Researcher: How does a nanobody grip a mostly helical site where charged side chains sit among hydrophobic ones and exposed backbone? The target is ribonuclease VapC from Treponema.

Target sequence: MGTFLMLYLCDTCILIDYLRGKLEAQQKLQQDREQGLGMSSVTYMELMVGALNKREAGIIKKAFSDFEIVEISETISIKAKHLIEKYTKSHGLLIPDALIASTALELGLPLYTTNIKDFRFITDLILA

Starting nanobody: EVQLVESGGGLVQAGGSLRLSCVASGIIVEDTVMAWYRQPPGNERDWVATIIAERLYYADSVKGRFTVSRDNAKNTLYLQMNSLEPEDTATYYCWDLISQIWGQGTLVTVSS

This is the structural model for those sequences.
Amino acid sequence: MGTFLMLYLCDTCILIDYLRGKLEAQQKLQQDREQGLGMSSVTYMELMVGALNKREAGIIKKAFSDFEIVEISETISIKAKHLIEKYTKSHGLLIPDALIASTALELGLPLYTTNIKDFRFITDLILA
Amino acid sequence: EVQLVESGGGLVQAGGSLRLSCVASGIIVEDTVMAWYRQPPGNERDWVATIIAERLYYADSVKGRFTVSRDNAKNTLYLQMNSLEPEDTATYYCWDLISQIWGQGTLVTVSS
């Protein structure tokens, strides 16, 4: 039940680039998605907040219907609190990024992002 | 089965205009993310424009000159290209994000 065959977790910026037609994101996700891709529920919520209206939100939901959406578990929440305590004053780590990184860390998955500088300081996080 | 068929390409002088069409079957153009790409001769494919519901995005190189629209009754996506320059010479493709299907392309040649 809890076993997910996911290649990596996608950060919000990647999925936005993909929706906009940015070629690098389009090619990589097209190449990799049959192996299983995922996103944090935080990324899902950011996509919904960023949609102009319910019609656009519906199209976005359909576009990523084959992605696994990973919920924020108790352990993910605890990891995110630890990451914030450790990195928010030294590196400006923000709450959404802490939750996304903690999701990747909890699942032992690489995180695919264009915002390398926002994540590379996090110990044990592997960037795809 | 999803099919996308582009048409409207041809030879045009610099400063001219063309309208490309992409007729879709197997999908409904207003219910998906549709985009135009172009591939200049000997170069890689470049993004041109995207339409999601009412939201339009354009590459900086075409802003103000190209306009995307659609006719939902005809299930057709359009690319209106104005003020064409030789650098716009390319094979133009439409693409549907949800189905991942490309059209076969239509060639636009802009002569000086």
């Amino acid at each position: 039940m809890g076993t997910f065959l996911m290649l990596y977790l996608c950060d919000t910026c990647i999925l936005i680039d993909y929706l906009r037609g940015k070629l690098e994101a389009q090619q990589k996700l097209q190449q990799d998605r049959e192996q299983g891709l995922g996103m944090s529920s935080v990324t899902y919520m950011e996509l919904m907040v960023g949609a102009l209206n319910k019609r656009e939100a519906g199209i976005i939901k359909k576009a990523f219907s084959d992605f696994e959406i990973v919920e924020i578990s108790e352990t993910i929440s605890i990891k995110a609190k630890h990451l914030i305590e450790k990195y928010t004053k030294s590196h400006g780590l923000l709450i959404p990024d802490a939750l996304i990184a903690s999701t990747a860390l909890e699942l032992g998955l690489p995180l695919y992002t264009t915002n390398i500088k926002d994540f590379r300081f996090i110990t044990d996080l592997i960037l795809a | 089965e999803v099919q996308l068929v582009e048409s409207g390409g041809g030879l045009v002088q610099a400063g001219g205009s063309l309208r490309l069409s992409c007729v879709a079957s197997g999908i409904i153009v207003e219910d998906t993310v549709m985009a135009w790409y172009r591939q200049p001769p000997g170069n890689e494919r470049d993004w041109v424009a995207t339409i999601i519901a009412e939201r339009l995005y354009y590459a900086d190189s075409v802003k103000g000159r190209f306009t995307v629209s659609r006719d939902n009754a005809k299930n057709t996506l359009y690319l209106q290209m104005n003020s064409l320059e030789p650098e716009d010479t390319a094979t133009y493709y439409c693409w549907d994000l949800i189905s991942q299907i490309w059209g076969q392309g239509t060639l636009v040649t802009v002569s000086s």

Modeller: It has to balance charge, packing and hydrogen bonding. All structures and binding effects here are predicted from modelled interfaces, not measured. Numbering is sequential along each chain, not an antibody scheme. Each variant is built on and compared with the baseline, the best design so far, which changes only when beaten.

Researcher: Is the variant with T50I in CDR2 and Q100H in CDR3 expected to keep, gain or lose binding?

Modeller: Likely to lose a great deal. H100 keeps the hydrogen bond to target Y18 and adds one to Q30, but I50 cannot make threonine's bond to the target's R20 backbone. Binder W47 also lets go of R20. This pair cannot separate the two replacements' effects.

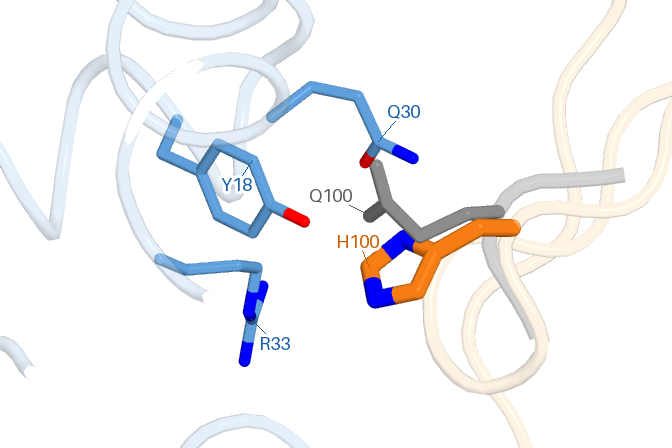
Q100H beside target Y18, Q30 and R33, with the old side chain gray, the new one orange and target residues blue. Each close-up shows one of several predicted models, with close polar atoms joined by dashes; a bond that most other predictions lack is treated as absent in the text.

Researcher: Verdict on D31T in CDR1?

Modeller: Predicted to be detrimental. Aspartate forms a salt bridge with target R55, whereas threonine only grazes target I59 and K62. The lost charge pairing seems to outweigh contacts gained elsewhere.

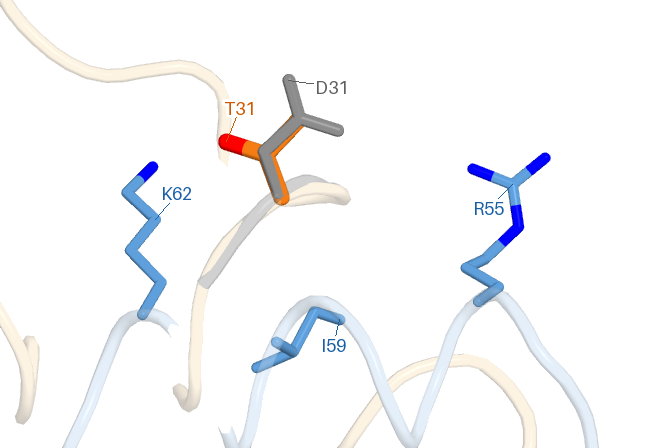
D31T with target R55, I59 and K62.

Researcher: After T32S in CDR1 and Y57N in CDR2, does binding go down?

Modeller: Yes, it is predicted to fall. Either residue at 32 hardly reaches target I59, but Y57 lies against target R20 and the smaller asparagine scarcely does. Losing the ring is the likelier cause, though it is not isolated here.

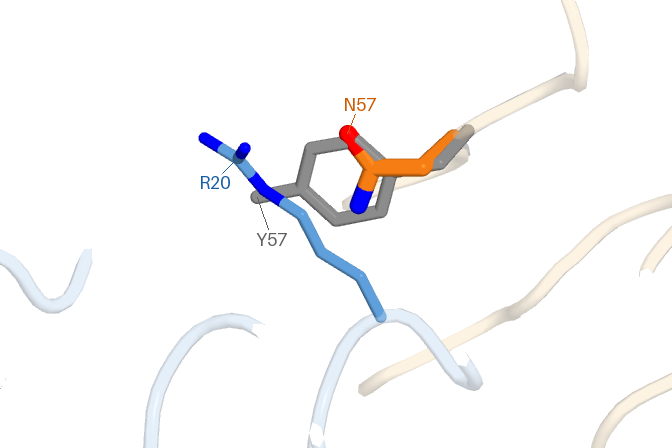
Y57N with target R20.

Researcher: Should R55W in the binder's CDR2 keep, gain or lose binding?

Modeller: Likely to lose it badly. The binder's arginine makes a salt bridge with target E56 and a hydrogen bond to the G50 backbone. With bulky, neutral tryptophan, no reliable complex emerges, so its contacts are unknown.

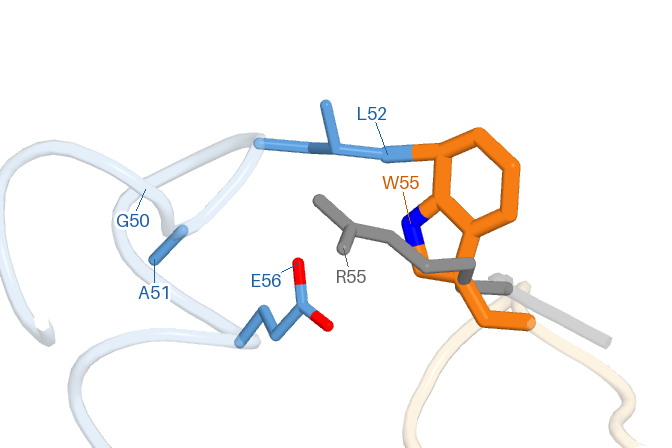
Binder R55W with target G50, A51, L52 and E56.

Researcher: Verdict on binder R55K?

Modeller: Detrimental, by prediction. Lysine keeps both of arginine's interactions and packs against target L52 and E56, but binder E30 loses its backbone hydrogen bond to target R55. Charge alone apparently falls short, though the local contacts do not show why.

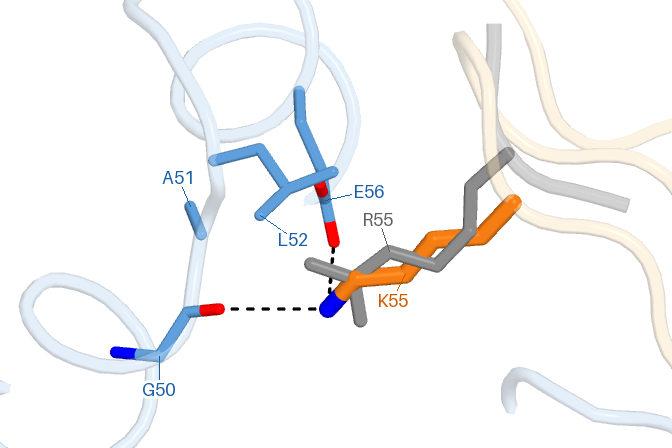
Binder R55K with target G50, A51, L52 and E56.

Researcher: Does binding drop with binder R55Y?

Modeller: Yes, a steep drop is predicted. Tyrosine cannot replace the salt bridge to target E56, and the nanobody finds no dependable placement. That suggests this position needs a positive charge.

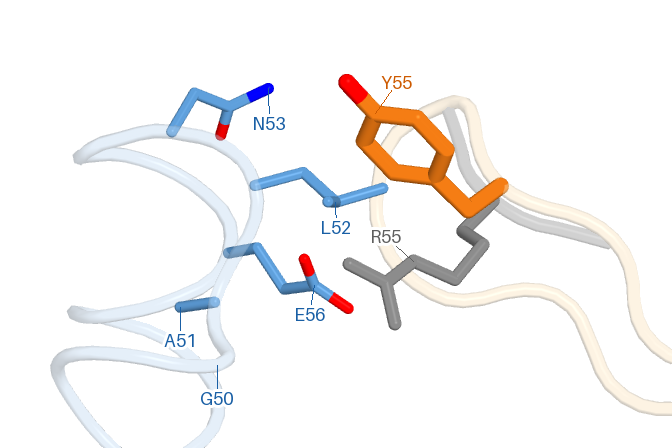
Binder R55Y with target G50, L52, N53 and E56.

Researcher: Is D31R expected to hold, gain or lose binding?

Modeller: Likely to lose heavily. A positive side chain replaces the acid paired with target R55. Repulsion is plausible, but the modelled complex is too uncertain to confirm it.

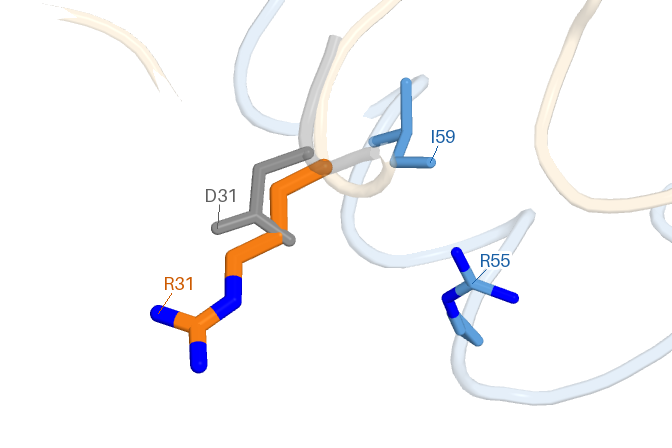
D31R with target R55 and I59.

Researcher: Verdict on I52L in CDR2?

Modeller: Predicted to be beneficial, so it enters the baseline. Isoleucine touches target L19 and E56, while leucine lies along E56, I59 and I60. Moving the branch outward may suit that helix better. Binder Q100 also gains hydrogen bonds to target Q30 and R33.

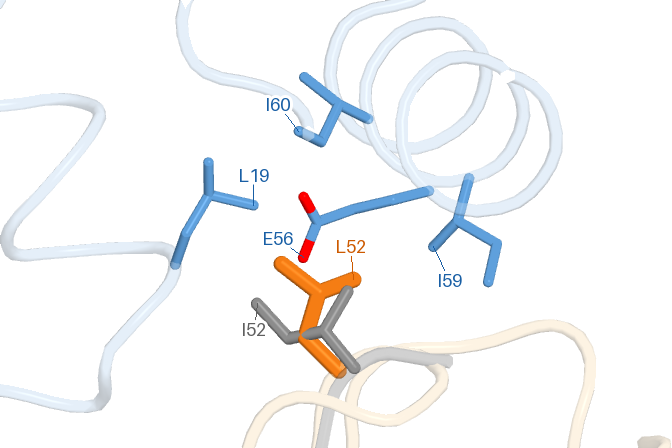
I52L with target L19, E56, I59 and I60.

Researcher: With T50I alone, does binding decline?

Modeller: Yes, sharply in the prediction. Isoleucine packs against target R20 and G21 but lacks the hydroxyl that bonds to the R20 backbone. Binder framework residue Y37 also loses its hold on target G21 and L23. Threonine appears to support a wider backbone-binding patch.

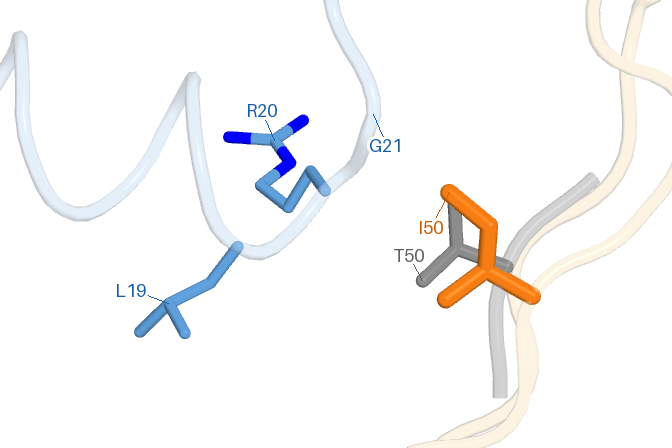
T50I with target L19, R20 and G21.

Researcher: Would E54M in CDR2 keep, gain or lose binding?

Modeller: Likely to lose. In this baseline, E54 forms a salt bridge with target R55, while methionine finds no lasting contact. Binder E30 picks up a bridge to that arginine, apparently without compensating.

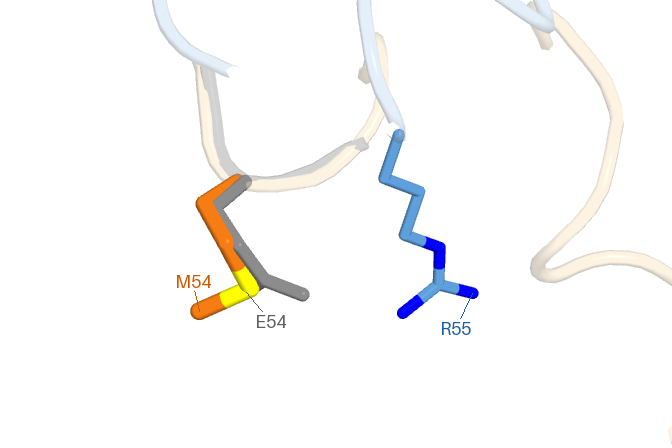
E54M with target R55.

Researcher: Verdict on I98P in CDR3?

Modeller: Beneficial as modelled, and carried forward. Isoleucine touches target K62 and A63, proline only A63. However, binder L97 and Q100 gain backbone-mediated hydrogen bonds to target R33 and Q30, respectively, while giving up other contacts. Proline's rigidity may favor this loop arrangement.

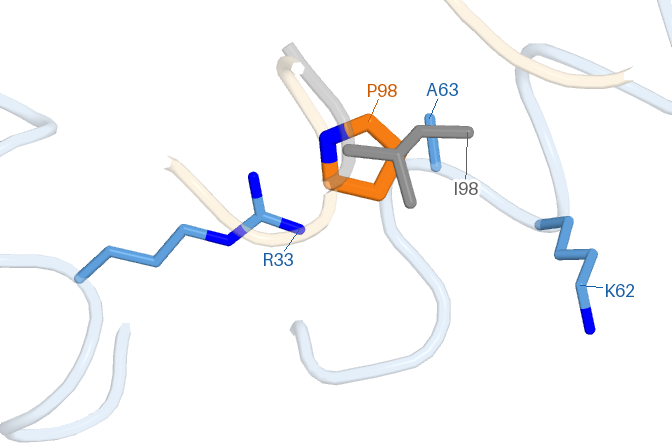
I98P with target R33, K62 and A63.

Researcher: Does binder L52F reduce binding?

Modeller: Yes, a large reduction is expected. Phenylalanine meets target E56, I59 and I60 just as leucine does, but binder W95 and Q100 lose hydrogen bonds to target Q30. The larger ring may shift the nanobody enough to disturb CDR3.

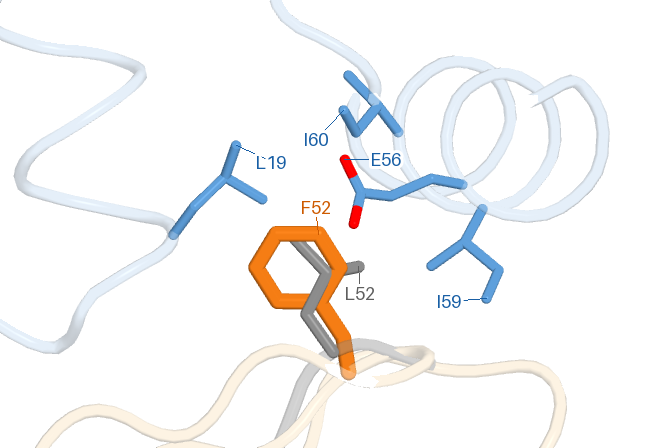
Binder L52F with target L19, E56, I59 and I60.

Researcher: Is binder L52G with L97D in CDR3 expected to keep, gain or lose binding?

Modeller: Likely to lose a lot. Glycine removes the side chain lying along the target helix, and aspartate puts a charge where L97 meets target Y18 and L19. No trustworthy complex results, and either replacement could be responsible.

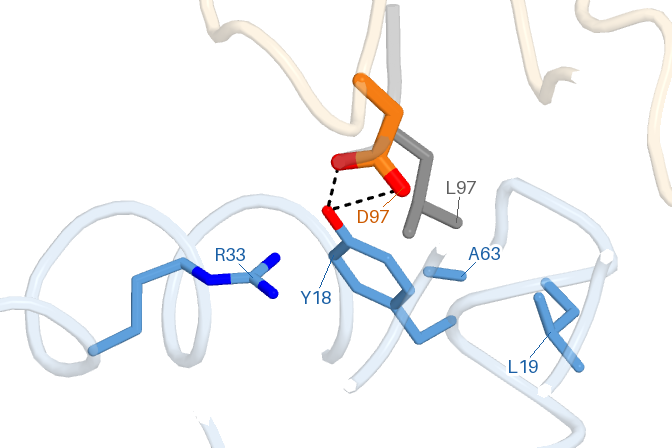
L97D with target Y18, L19, R33 and A63.

Researcher: Verdict on E54D with Y57F?

Modeller: Predicted to be beneficial, and both join the baseline. The shorter acid keeps the salt bridge to target R55, and the ring still rests on target R20 without its hydroxyl. Binder L52 loses touch with target I59. These contacts neither explain the gain nor assign it to one replacement.

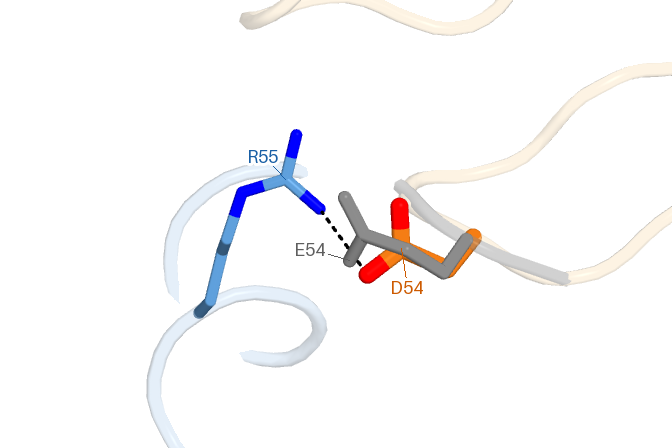
E54D with target R55.

Researcher: After binder R55K and Q100M together, does binding fall?

Modeller: Yes, computed binding falls greatly. Lysine keeps the bridge to target E56 but loses arginine's packing against target L52. Methionine retains packing on target Q30 and R33, yet cannot make glutamine's hydrogen bonds to Y18 and the Q30 backbone. Binder W102 also loses its bond to Q30. Both replacements may contribute.

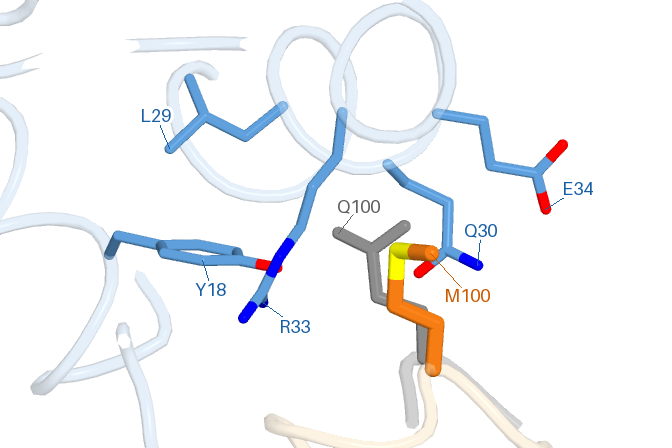
Q100M with target Y18, Q30 and R33.

Researcher: Should T50N with D54E keep, gain or lose binding?

Modeller: Likely to lose by a wide margin. Glutamate still pairs with target R55. Asparagine bonds to the target backbone at L19 instead of R20, and binder W47 loses its own R20 bond. That suggests polarity alone is insufficient at 50, although the reversion at 54 may also matter.

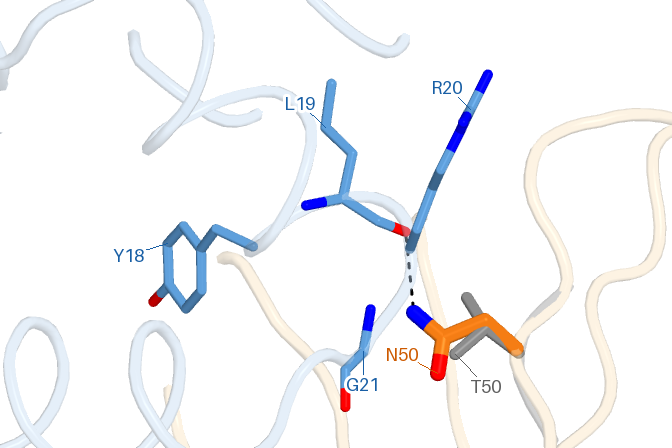
T50N with target Y18, L19, R20 and G21.

Researcher: Verdict on F57T?

Modeller: Predicted to be strongly detrimental. Phenylalanine offers target R20 a broad, flat surface, whereas threonine only brushes it. As with asparagine earlier, the missing ring is a plausible cause.

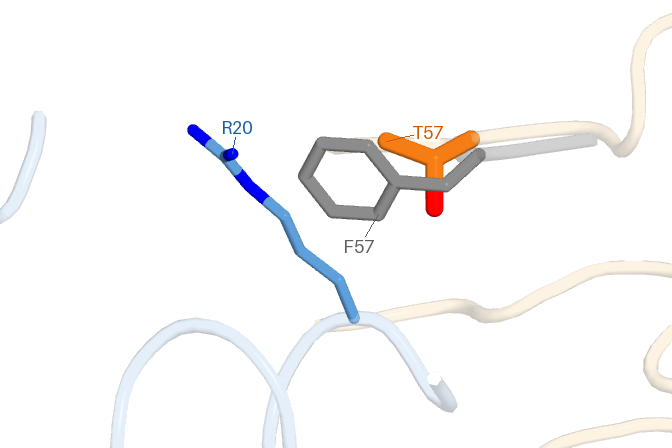
F57T with target R20.

Researcher: Which design comes out best overall?

Modeller: The one carrying I52L, E54D, Y57F and I98P. It is predicted to bind far better than the start, with a confidently modelled interface.

Final sequence: EVQLVESGGGLVQAGGSLRLSCVASGIIVEDTVMAWYRQPPGNERDWVATILADRLFYADSVKGRFTVSRDNAKNTLYLQMNSLEPEDTATYYCWDLPSQIWGQGTLVTVSS

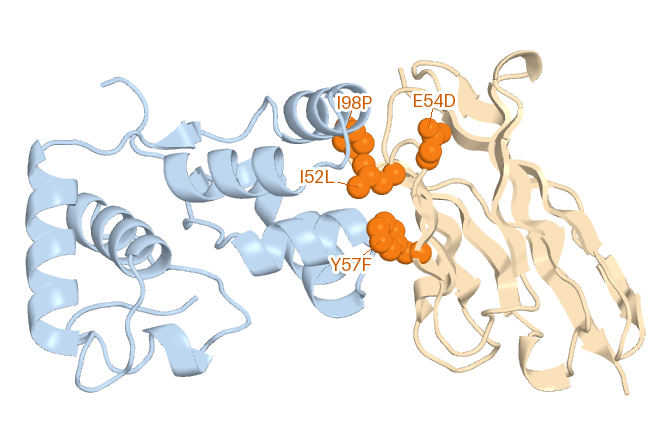
The whole final complex, with the target pale blue, the binder pale orange and side chains that differ from the start as orange spheres.

Researcher: What does this target want from a binder?

Modeller: Around target R20 and G21, the predictions favor hydrogen bonds to the backbone from binder Y37, W47 and T50, with an aromatic ring at 57. They favor complementary charges: arginine at binder 55 for target E56, and an acid at 54 for target R55. Aspartate is also preferred at binder 31, although its salt bridge is absent from the final model.

For packing, they favor leucine at binder 52 over isoleucine or phenylalanine. In CDR3, they favor L97 against target Y18 and L19, proline at 98, and Q100 bonding to target Y18 and Q30. They argue against replacing T50, even with another polar residue, removing the ring at 57, placing aromatics at binder 52 or 55, and putting a positive charge at 31.